The starting design is an antibody Fv modelled against a GntR family transcriptional regulator from Actinomycetes. Its CDR-H2 lies along a target strand, CDR-H3 rests against helices, and the acidic CDR-L1 faces a group of arginines. All structures and binding effects described here are inferred by computation, not observed in experiments.

Target sequence: MSSPDVVVRLDPGAPEPPYEQVREAVRAQVDDGTLRPGTRLPPVRRLAETLGLAPGTVARAYKELEALGLIETRGRAGSVVTGGGVERAAREAATTYVGQARGLGLADDEVLELVRRTLRG

Starting design: VH: QVQLVQSGAEVKKPGSSVKVSCKASGYTFTHYMIEWVRQAPGQGLEWMGIITAYNGNADYNQRFKGRVTITADESTSTAYMELSSLRSEDTAVYYCARSSWITPQGLDLWGQGTLVTVSS VL: DIVMTQTPLSLSVTPGQPASISCRSSQSLLDVDGETHLHWYLQKPGQSPQLLIYEVSNRASGVPDRFSGSGSGTDFTLKISRVEAEDVGVYYCMQAIAPIATFGQGTKLEIK

In silico complex, binder last:
Amino acid sequence: MSSPDVVVRLDPGAPEPPYEQVREAVRAQVDDGTLRPGTRLPPVRRLAETLGLAPGTVARAYKELEALGLIETRGRAGSVVTGGGVERAAREAATTYVGQARGLGLADDEVLELVRRTLRG
Amino acid sequence: QVQLVQSGAEVKKPGSSVKVSCKASGYTFTHYMIEWVRQAPGQGLEWMGIITAYNGNADYNQRFKGRVTITADESTSTAYMELSSLRSEDTAVYYCARSSWITPQGLDLWGQGTLVTVSS
Amino acid sequence: DIVMTQTPLSLSVTPGQPASISCRSSQSLLDVDGETHLHWYLQKPGQSPQLLIYEVSNRASGVPDRFSGSGSGTDFTLKISRVEAEDVGVYYCMQAIAPIATFGQGTKLEIK
């Protein structure tokens, strides 16, 4: 079983440095849903070898993707997609709903039950 | 010159806490993880947990869940392991070691170890 | 937790003779990334552990070529082609499948 293929095409003629090109390629694939939340990105060394880049260049791209909230790196779990536009938007909507429901005085179980009822009908 | 240097030996009473430091030098701290391993007298190695140095994300062996806190201070290139609610069976040598999140190759550098003795 | 079982737990070897240490895991160590995260460490008397073999078969820097690692899935072996006096100590295998790691019980190697 292998990691999903991350498609990165470097353009040596582009004004952006390679780490920006890697970052943008991954960001776009997260945002369009090609790389789903929970997807493990290739290990930095492996992607760097594939692209002919120094490992530090790819590591910079991964650190910047994490700063953007698109991936999370956790020890041996590696770098995992945490969400793109859809996942972030859904999380924001849930946060907004919970805040509003609590402001109306609903307890946590009432907050959950209202969501369940809404889903049923 | 690439090394992990740990804080000195400690003697603790049951129920107290200990915080062991692990200072890295000679390498880019944020390119590595720090892992903690302990060894009770005459016993084998027991893995405790790991921290990703640049973002502070930690994961723990469930046997220590709730008693171990691992942190890192990027500005001083130092990781810390705090073990709370100490018991006599926590008497051990505590090691820090590094591994790379960029080019994973096992625990390729180890600290000198810190003896923690828990006795009444 | 993945349980790592080493055999033998103690090994007494005449200098110049080969040694072999087995390490078995309770589940496959082949990760979703296609890597097998099995490492070997040596702890010489009075010292911190040191990395010997990483990712099944790769020798760490400075490790003599008389050490070799092999295996796959759940079954792994460390071999020493000709044991020397400096090889005494306790050998540990470690699995490093995310998110946690576990060590084997250790194998104490002594000179006869």

Numbering is sequential along each chain rather than by antibody convention. Antibody residues are marked heavy or light, and all others belong to the target. Heavy Tyr54, Asn55 and Asn57 hydrogen-bond to the patch formed by Glu66, Glu72 and Thr73, while heavy Trp101 and Ile102 cover the target's Val44 and Ala59. Salt bridges join heavy Asp59 to Arg74 and heavy Glu35 to Arg76. Each candidate is made from and compared with the template, the best design so far, which is initially the starting design.

The first candidate changes heavy Ile102 to Leu in CDR-H3. The isoleucine contacts Val44, Pro55 and Ala59 and shares a backbone hydrogen bond with Arg45. The mutation is predicted to destabilize the complex severely. No reliable binding geometry emerges, but since the two residues are isomers, this surface probably selects for shape as well as hydrophobicity.

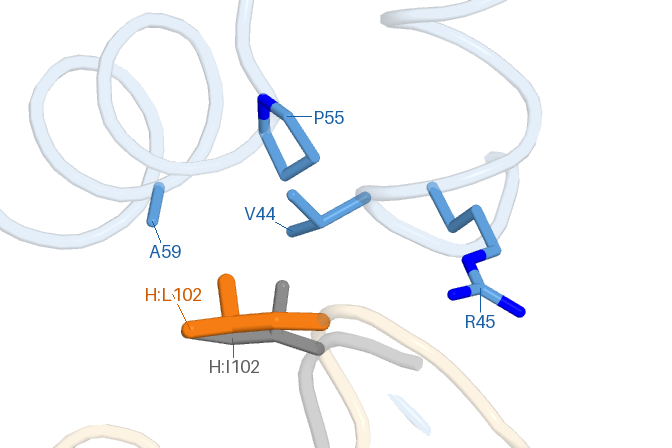
Heavy Ile102 to Leu, with the old side chain gray, the new one orange, and target Val44, Arg45, Pro55 and Ala59 blue. Here and below, any dashes link polar atoms that lie close in one sampled model; some don't hold up in repeat predictions, and the text doesn't count them.

In CDR-H2, heavy Asn57 to Glu replaces a residue that hydrogen-bonds to Glu72 and the Thr73 backbone and leans on Arg74. Predicted affinity decreases sharply, and the antibody cannot be placed with confidence. The longer side chain may fit poorly beside the strand, and its charge may repel Glu72.

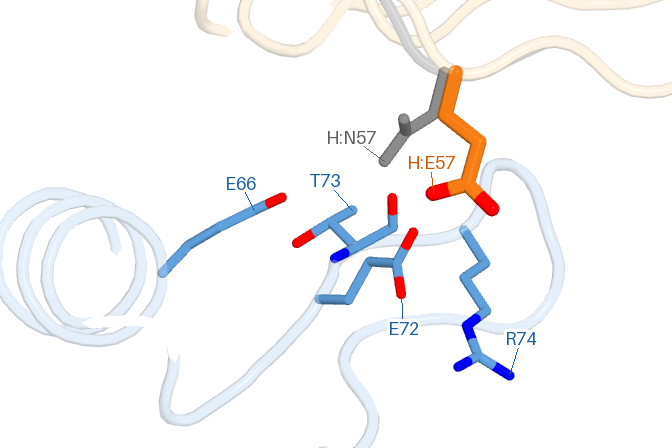
Heavy Asn57 to Glu beside target Glu66, Glu72, Thr73 and Arg74.

Heavy Asn57 to Gln keeps the amide that meets Glu72 and Thr73 but moves it one carbon outward. This candidate comes out far behind in the prediction, again without a dependable structure. Because glutamine is neutral, excess length is a likelier shared cause than charge.

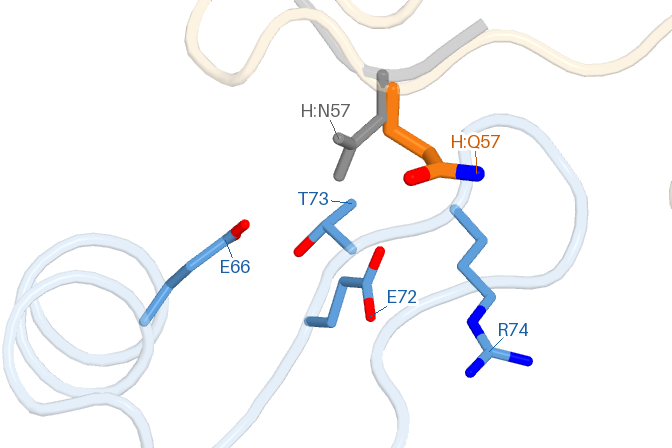
Heavy Asn57 to Gln beside target Glu66, Glu72, Thr73 and Arg74.

In CDR-L1, light Asp33 to Leu alters a residue that forms a salt bridge with Arg40 and a hydrogen bond from its own backbone to Arg46. Predicted affinity decreases. The binding arrangement is uncertain, but leucine plausibly gives up the charge pairing without adding enough packing in return.

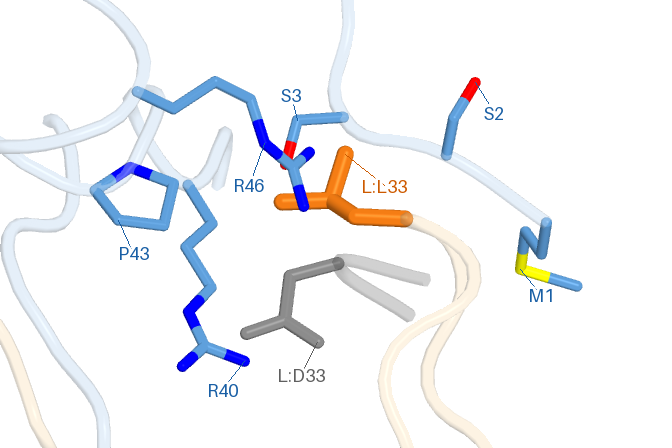
Light Asp33 to Leu, laid onto the template's pose, near target Arg40, Pro43 and Arg46.

Light Ala101 to Glu puts an acid in CDR-L3, where alanine only grazes Arg76. Predicted affinity is essentially unchanged. The glutamate lies against Arg76 and forms a salt bridge with it, and heavy Ser99 gains a hydrogen bond to the same arginine. Losses elsewhere may cancel these gains: light Asp33 no longer pairs with Arg40, and light Ala98 leaves Arg76 and Ala77. The mutation is not kept.

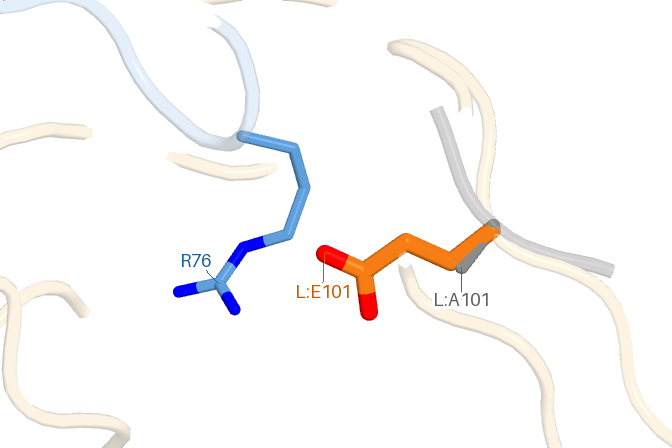
Light Ala101 to Glu beside target Arg76.

Heavy Thr30 to Ile changes a CDR-H1 residue in marginal contact with Lys63. The candidate comes out behind in the prediction. It yields no trustworthy structure, and so slight an original contact does not explain the decline.

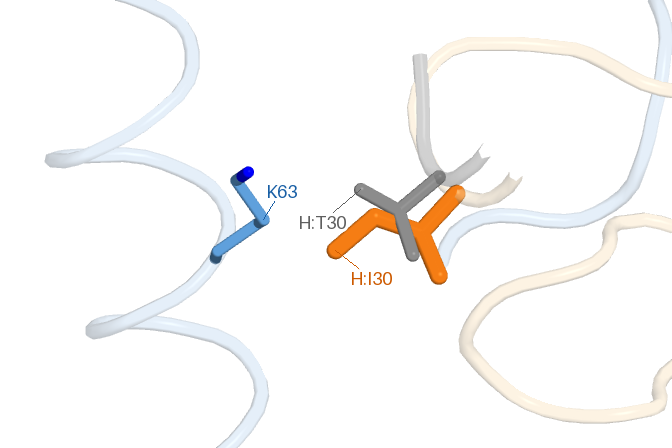
Heavy Thr30 to Ile near target Lys63.

Heavy Asn55 to Lys replaces a CDR-H2 amide that rests against Glu66 and hydrogen-bonds to both that residue and the Thr73 backbone. A large destabilization of the complex is predicted, with no well-defined placement. Although lysine complements the charge of Glu66, it is probably too long to reproduce the compact link between helix and strand.

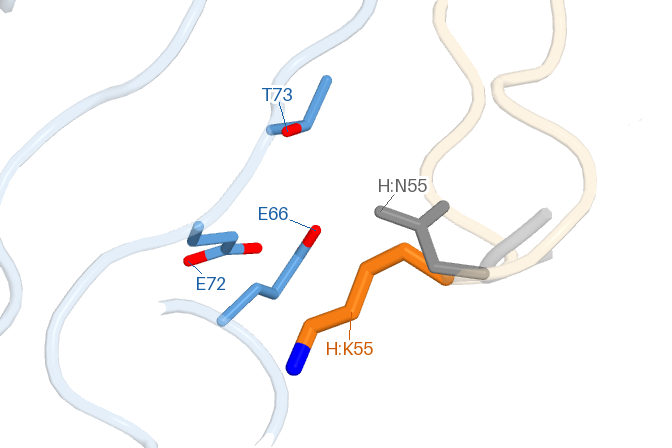
Heavy Asn55 to Lys with target Glu66, Glu72 and Thr73.

Heavy Asn55 to His offers a polar ring to the same partners, Glu66 and Thr73. Predicted affinity decreases steeply, and the geometry is again unresolved. Histidine can form hydrogen bonds, so together with lysine it suggests that the size and exact geometry of asparagine matter here.

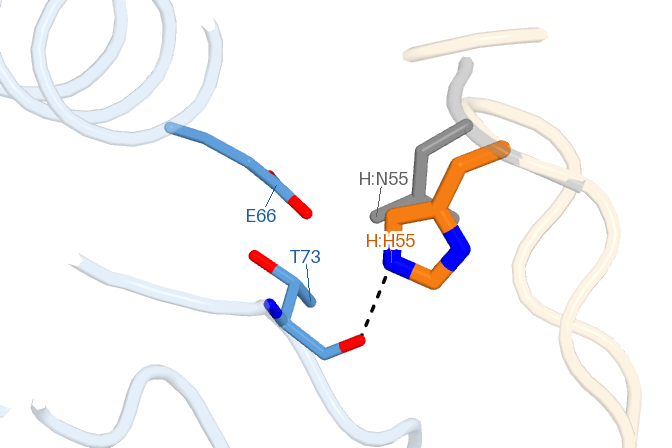
Heavy Asn55 to His with target Glu66 and Thr73.

Heavy Asn57 to Leu removes the amide that bonds to Glu72 and the Thr73 backbone. The candidate comes out level with the template in the prediction and is not carried forward. Leucine lies against Glu72 and Arg74, while light Glu35 loses its salt bridge to Arg46. Leucine branches at the same carbon as asparagine, whereas glutamate and glutamine reach farther, so length appears to matter more than polarity.

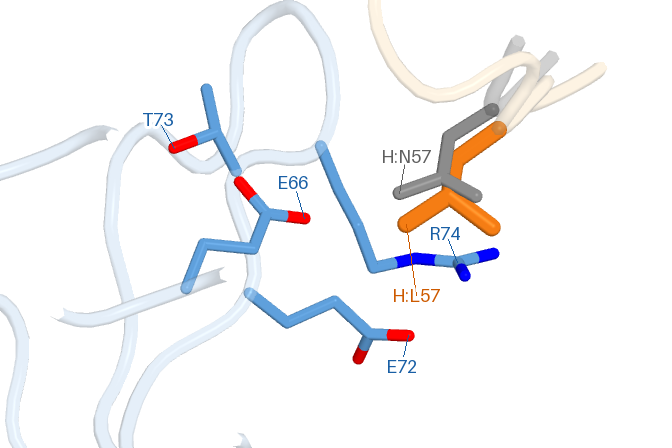
Heavy Asn57 to Leu beside target Glu66, Glu72, Thr73 and Arg74.

Light Ile100 to Leu reshapes a CDR-L3 residue that just brushes Arg76. Predicted affinity holds about steady, and the template stands. The leucine's backbone hydrogen-bonds to Arg76, a gain perhaps offset by the loss of the salt bridges from light Asp33 to Arg40 and from light Glu35 to Arg46.

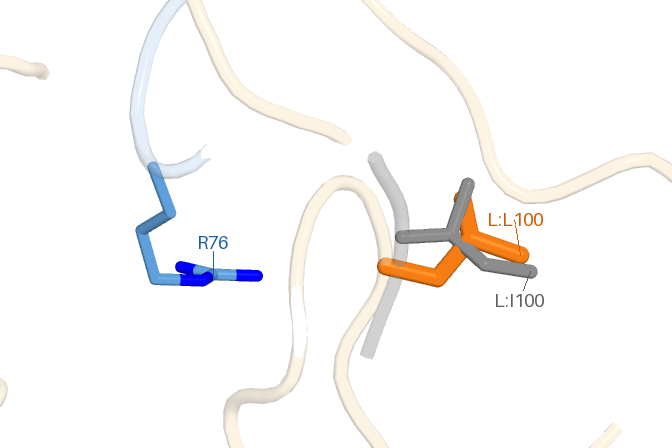
Light Ile100 to Leu beside target Arg76.

Heavy Thr52 to Asp changes a CDR-H2 residue that hydrogen-bonds to the Gly75 backbone. The mutation is predicted to destabilize the complex greatly, leaving its arrangement uncertain. A carboxylate pressed against the strand would probably shed water without finding a compensating partner.

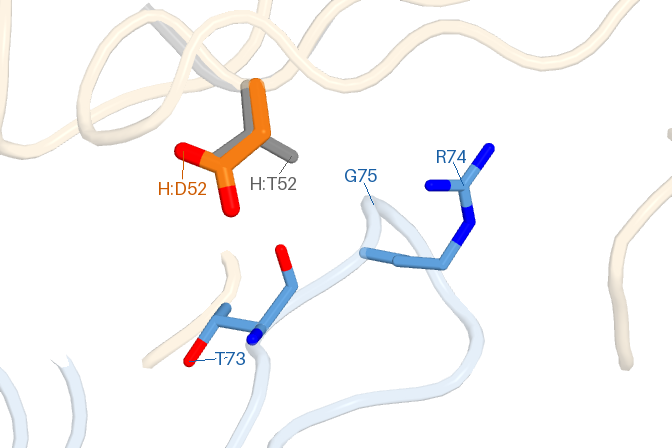
Heavy Thr52 to Asp, laid onto the template's pose, with target Thr73, Arg74 and Gly75.

Light Asp33 to Ile exchanges the partner of Arg40 and Arg46 for a β-branched hydrocarbon. This candidate falls behind in the prediction, and its contacts cannot be assigned reliably. As with leucine, an aliphatic side chain seems a poor trade for the salt bridge.

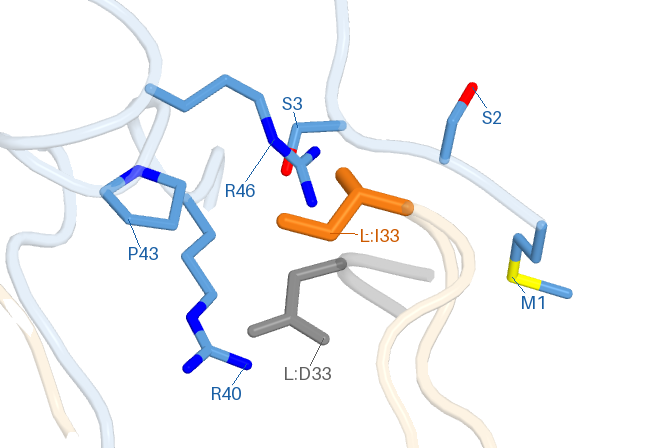
Light Asp33 to Ile, laid onto the template's pose, near target Arg40, Pro43 and Arg46.

Light Glu35 to Tyr replaces the CDR-L1 acid that forms salt bridges with Arg45 and Arg46. Predicted affinity increases, and the candidate becomes the template. The tyrosine lies against Pro43 and both arginines, and Arg45 gains a salt bridge with light Glu55 and a hydrogen bond to the backbone of heavy Pro104. The ring likely suits proline and the flat faces of arginine, while another acid takes over the charge pairing.

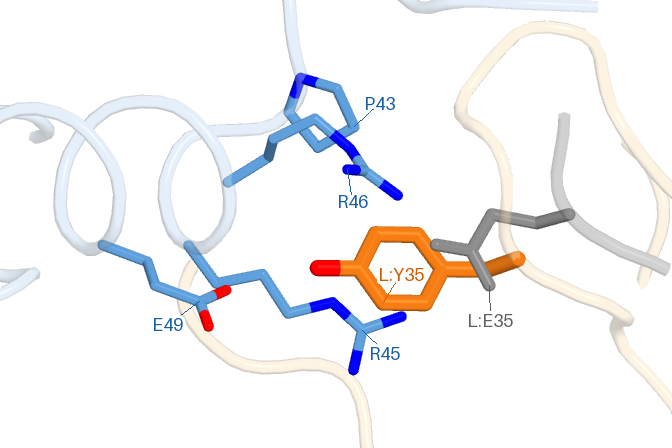
Light Glu35 to Tyr with target Pro43, Arg45, Arg46 and Glu49.

Light Asp33 to Tyr is made on this template, where the aspartate touches Pro43 and keeps its backbone bond to Arg46 but has no salt bridge to Arg40. The candidate comes out far ahead in the prediction and becomes the template in turn. Tyrosine preserves the backbone bond and spreads across Ser3, Pro42, Pro43 and Arg46. Elsewhere, heavy Ile50 shifts from Arg76 to Gly75, heavy Trp101 leaves Thr73, and heavy Pro104 loses its bond to Arg45. A broad ring probably covers the prolines better than leucine or isoleucine can, although those were tried without light Tyr35.

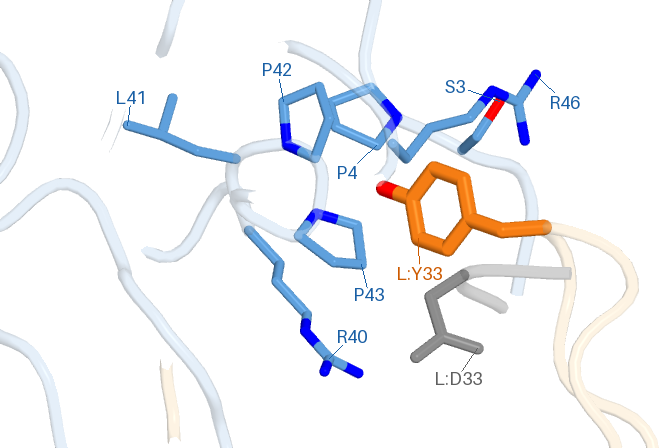
Light Asp33 to Tyr with target Ser3, Arg40, Pro42, Pro43 and Arg46.

Heavy Thr52 to Leu puts a nonpolar side chain where threonine bonds to the Gly75 backbone. The mutation is predicted to stabilize the complex and joins both tyrosines in the template. Leucine rests on Thr73 and heavy Trp101 regains contact with that residue, though heavy Asn57 loses its bond to Glu72. Considered alongside the aspartate result, this suggests a sheltered site that rewards nonpolar packing and resists negative charge.

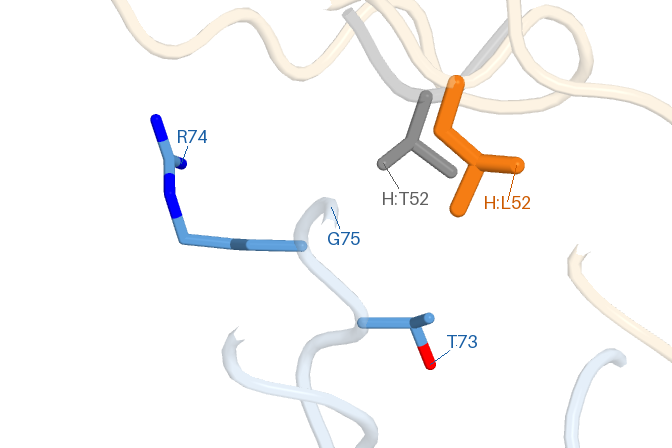
Heavy Thr52 to Leu with target Thr73, Arg74 and Gly75.

Light Tyr33 to Phe removes the hydroxyl from a ring that now contacts Pro42, Pro43 and Arg46. Predicted affinity scarcely moves, so tyrosine stays. Phenylalanine keeps the backbone bond to Arg46 and touches Ser3, Pro4 and the stretch from Arg40 to Pro43. The ring, rather than the hydroxyl, appears to supply the benefit.

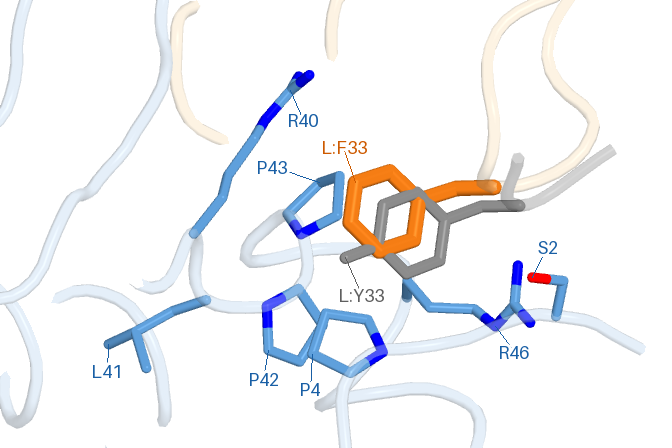
Light Tyr33 to Phe with target Pro4, Arg40, Leu41, Pro42, Pro43 and Arg46.

Light Tyr33 to Arg substitutes a flexible cation for the ring lying on Pro42, Pro43 and Arg46. Predicted affinity decreases drastically, and no credible binding geometry is obtained. The mutation probably both forfeits aromatic packing and introduces repulsion from Arg40 and Arg46.

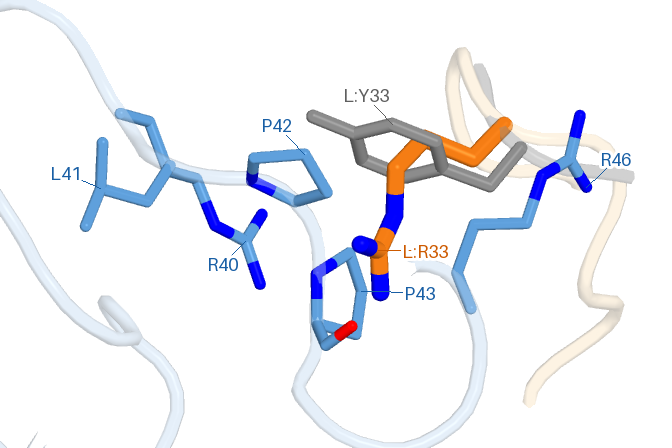
Light Tyr33 to Arg, laid onto the template's pose, near target Arg40, Pro42, Pro43 and Arg46.

The best design of the series combines light Glu35 to Tyr, light Asp33 to Tyr and heavy Thr52 to Leu. It comes out far ahead of the starting design in the prediction, and its interface is modelled with confidence.

Final design: VH: QVQLVQSGAEVKKPGSSVKVSCKASGYTFTHYMIEWVRQAPGQGLEWMGIILAYNGNADYNQRFKGRVTITADESTSTAYMELSSLRSEDTAVYYCARSSWITPQGLDLWGQGTLVTVSS VL: DIVMTQTPLSLSVTPGQPASISCRSSQSLLDVYGYTHLHWYLQKPGQSPQLLIYEVSNRASGVPDRFSGSGSGTDFTLKISRVEAEDVGVYYCMQAIAPIATFGQGTKLEIK

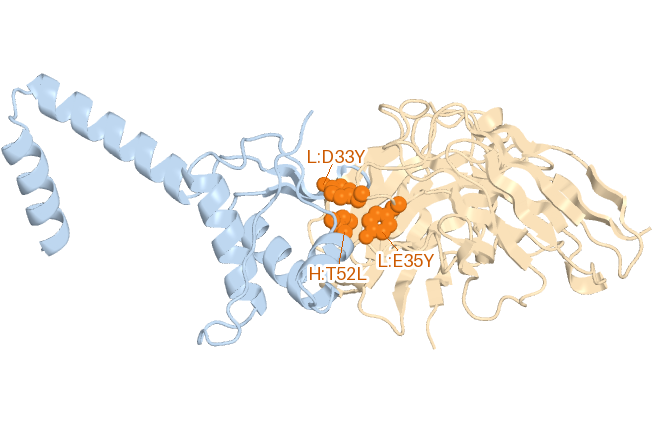
The whole final complex, with the target pale blue, the antibody pale orange and the side chains that differ from the start as orange spheres.

Against this target, the predictions favor aromatic rings over the patch formed by Pro42, Pro43, Arg45 and Arg46: tyrosine or phenylalanine at light 33 and tyrosine at light 35. Along the strand they favor leucine at heavy 52, asparagine at heavy 55, and a residue of asparagine's reach at heavy 57, where leucine also serves. Isoleucine is preferred at heavy 102, against Pro55 and Ala59. The modelled interface also rests on heavy Tyr54 and heavy Trp101, and on salt bridges from heavy Glu35, heavy Asp59 and light Glu55 to Arg76, Arg74 and Arg45 respectively, though none of these positions is varied here.

The predictions disfavor aspartate at heavy 52, lysine or histidine at heavy 55, longer side chains at heavy 57, leucine at heavy 102, isoleucine at heavy 30, and aliphatic or positive residues at light 33. Extra polar contacts to Arg76 bring no net predicted gain. Although the site is rich in arginine, predicted affinity increases through well-shaped packing added around the charge pairs.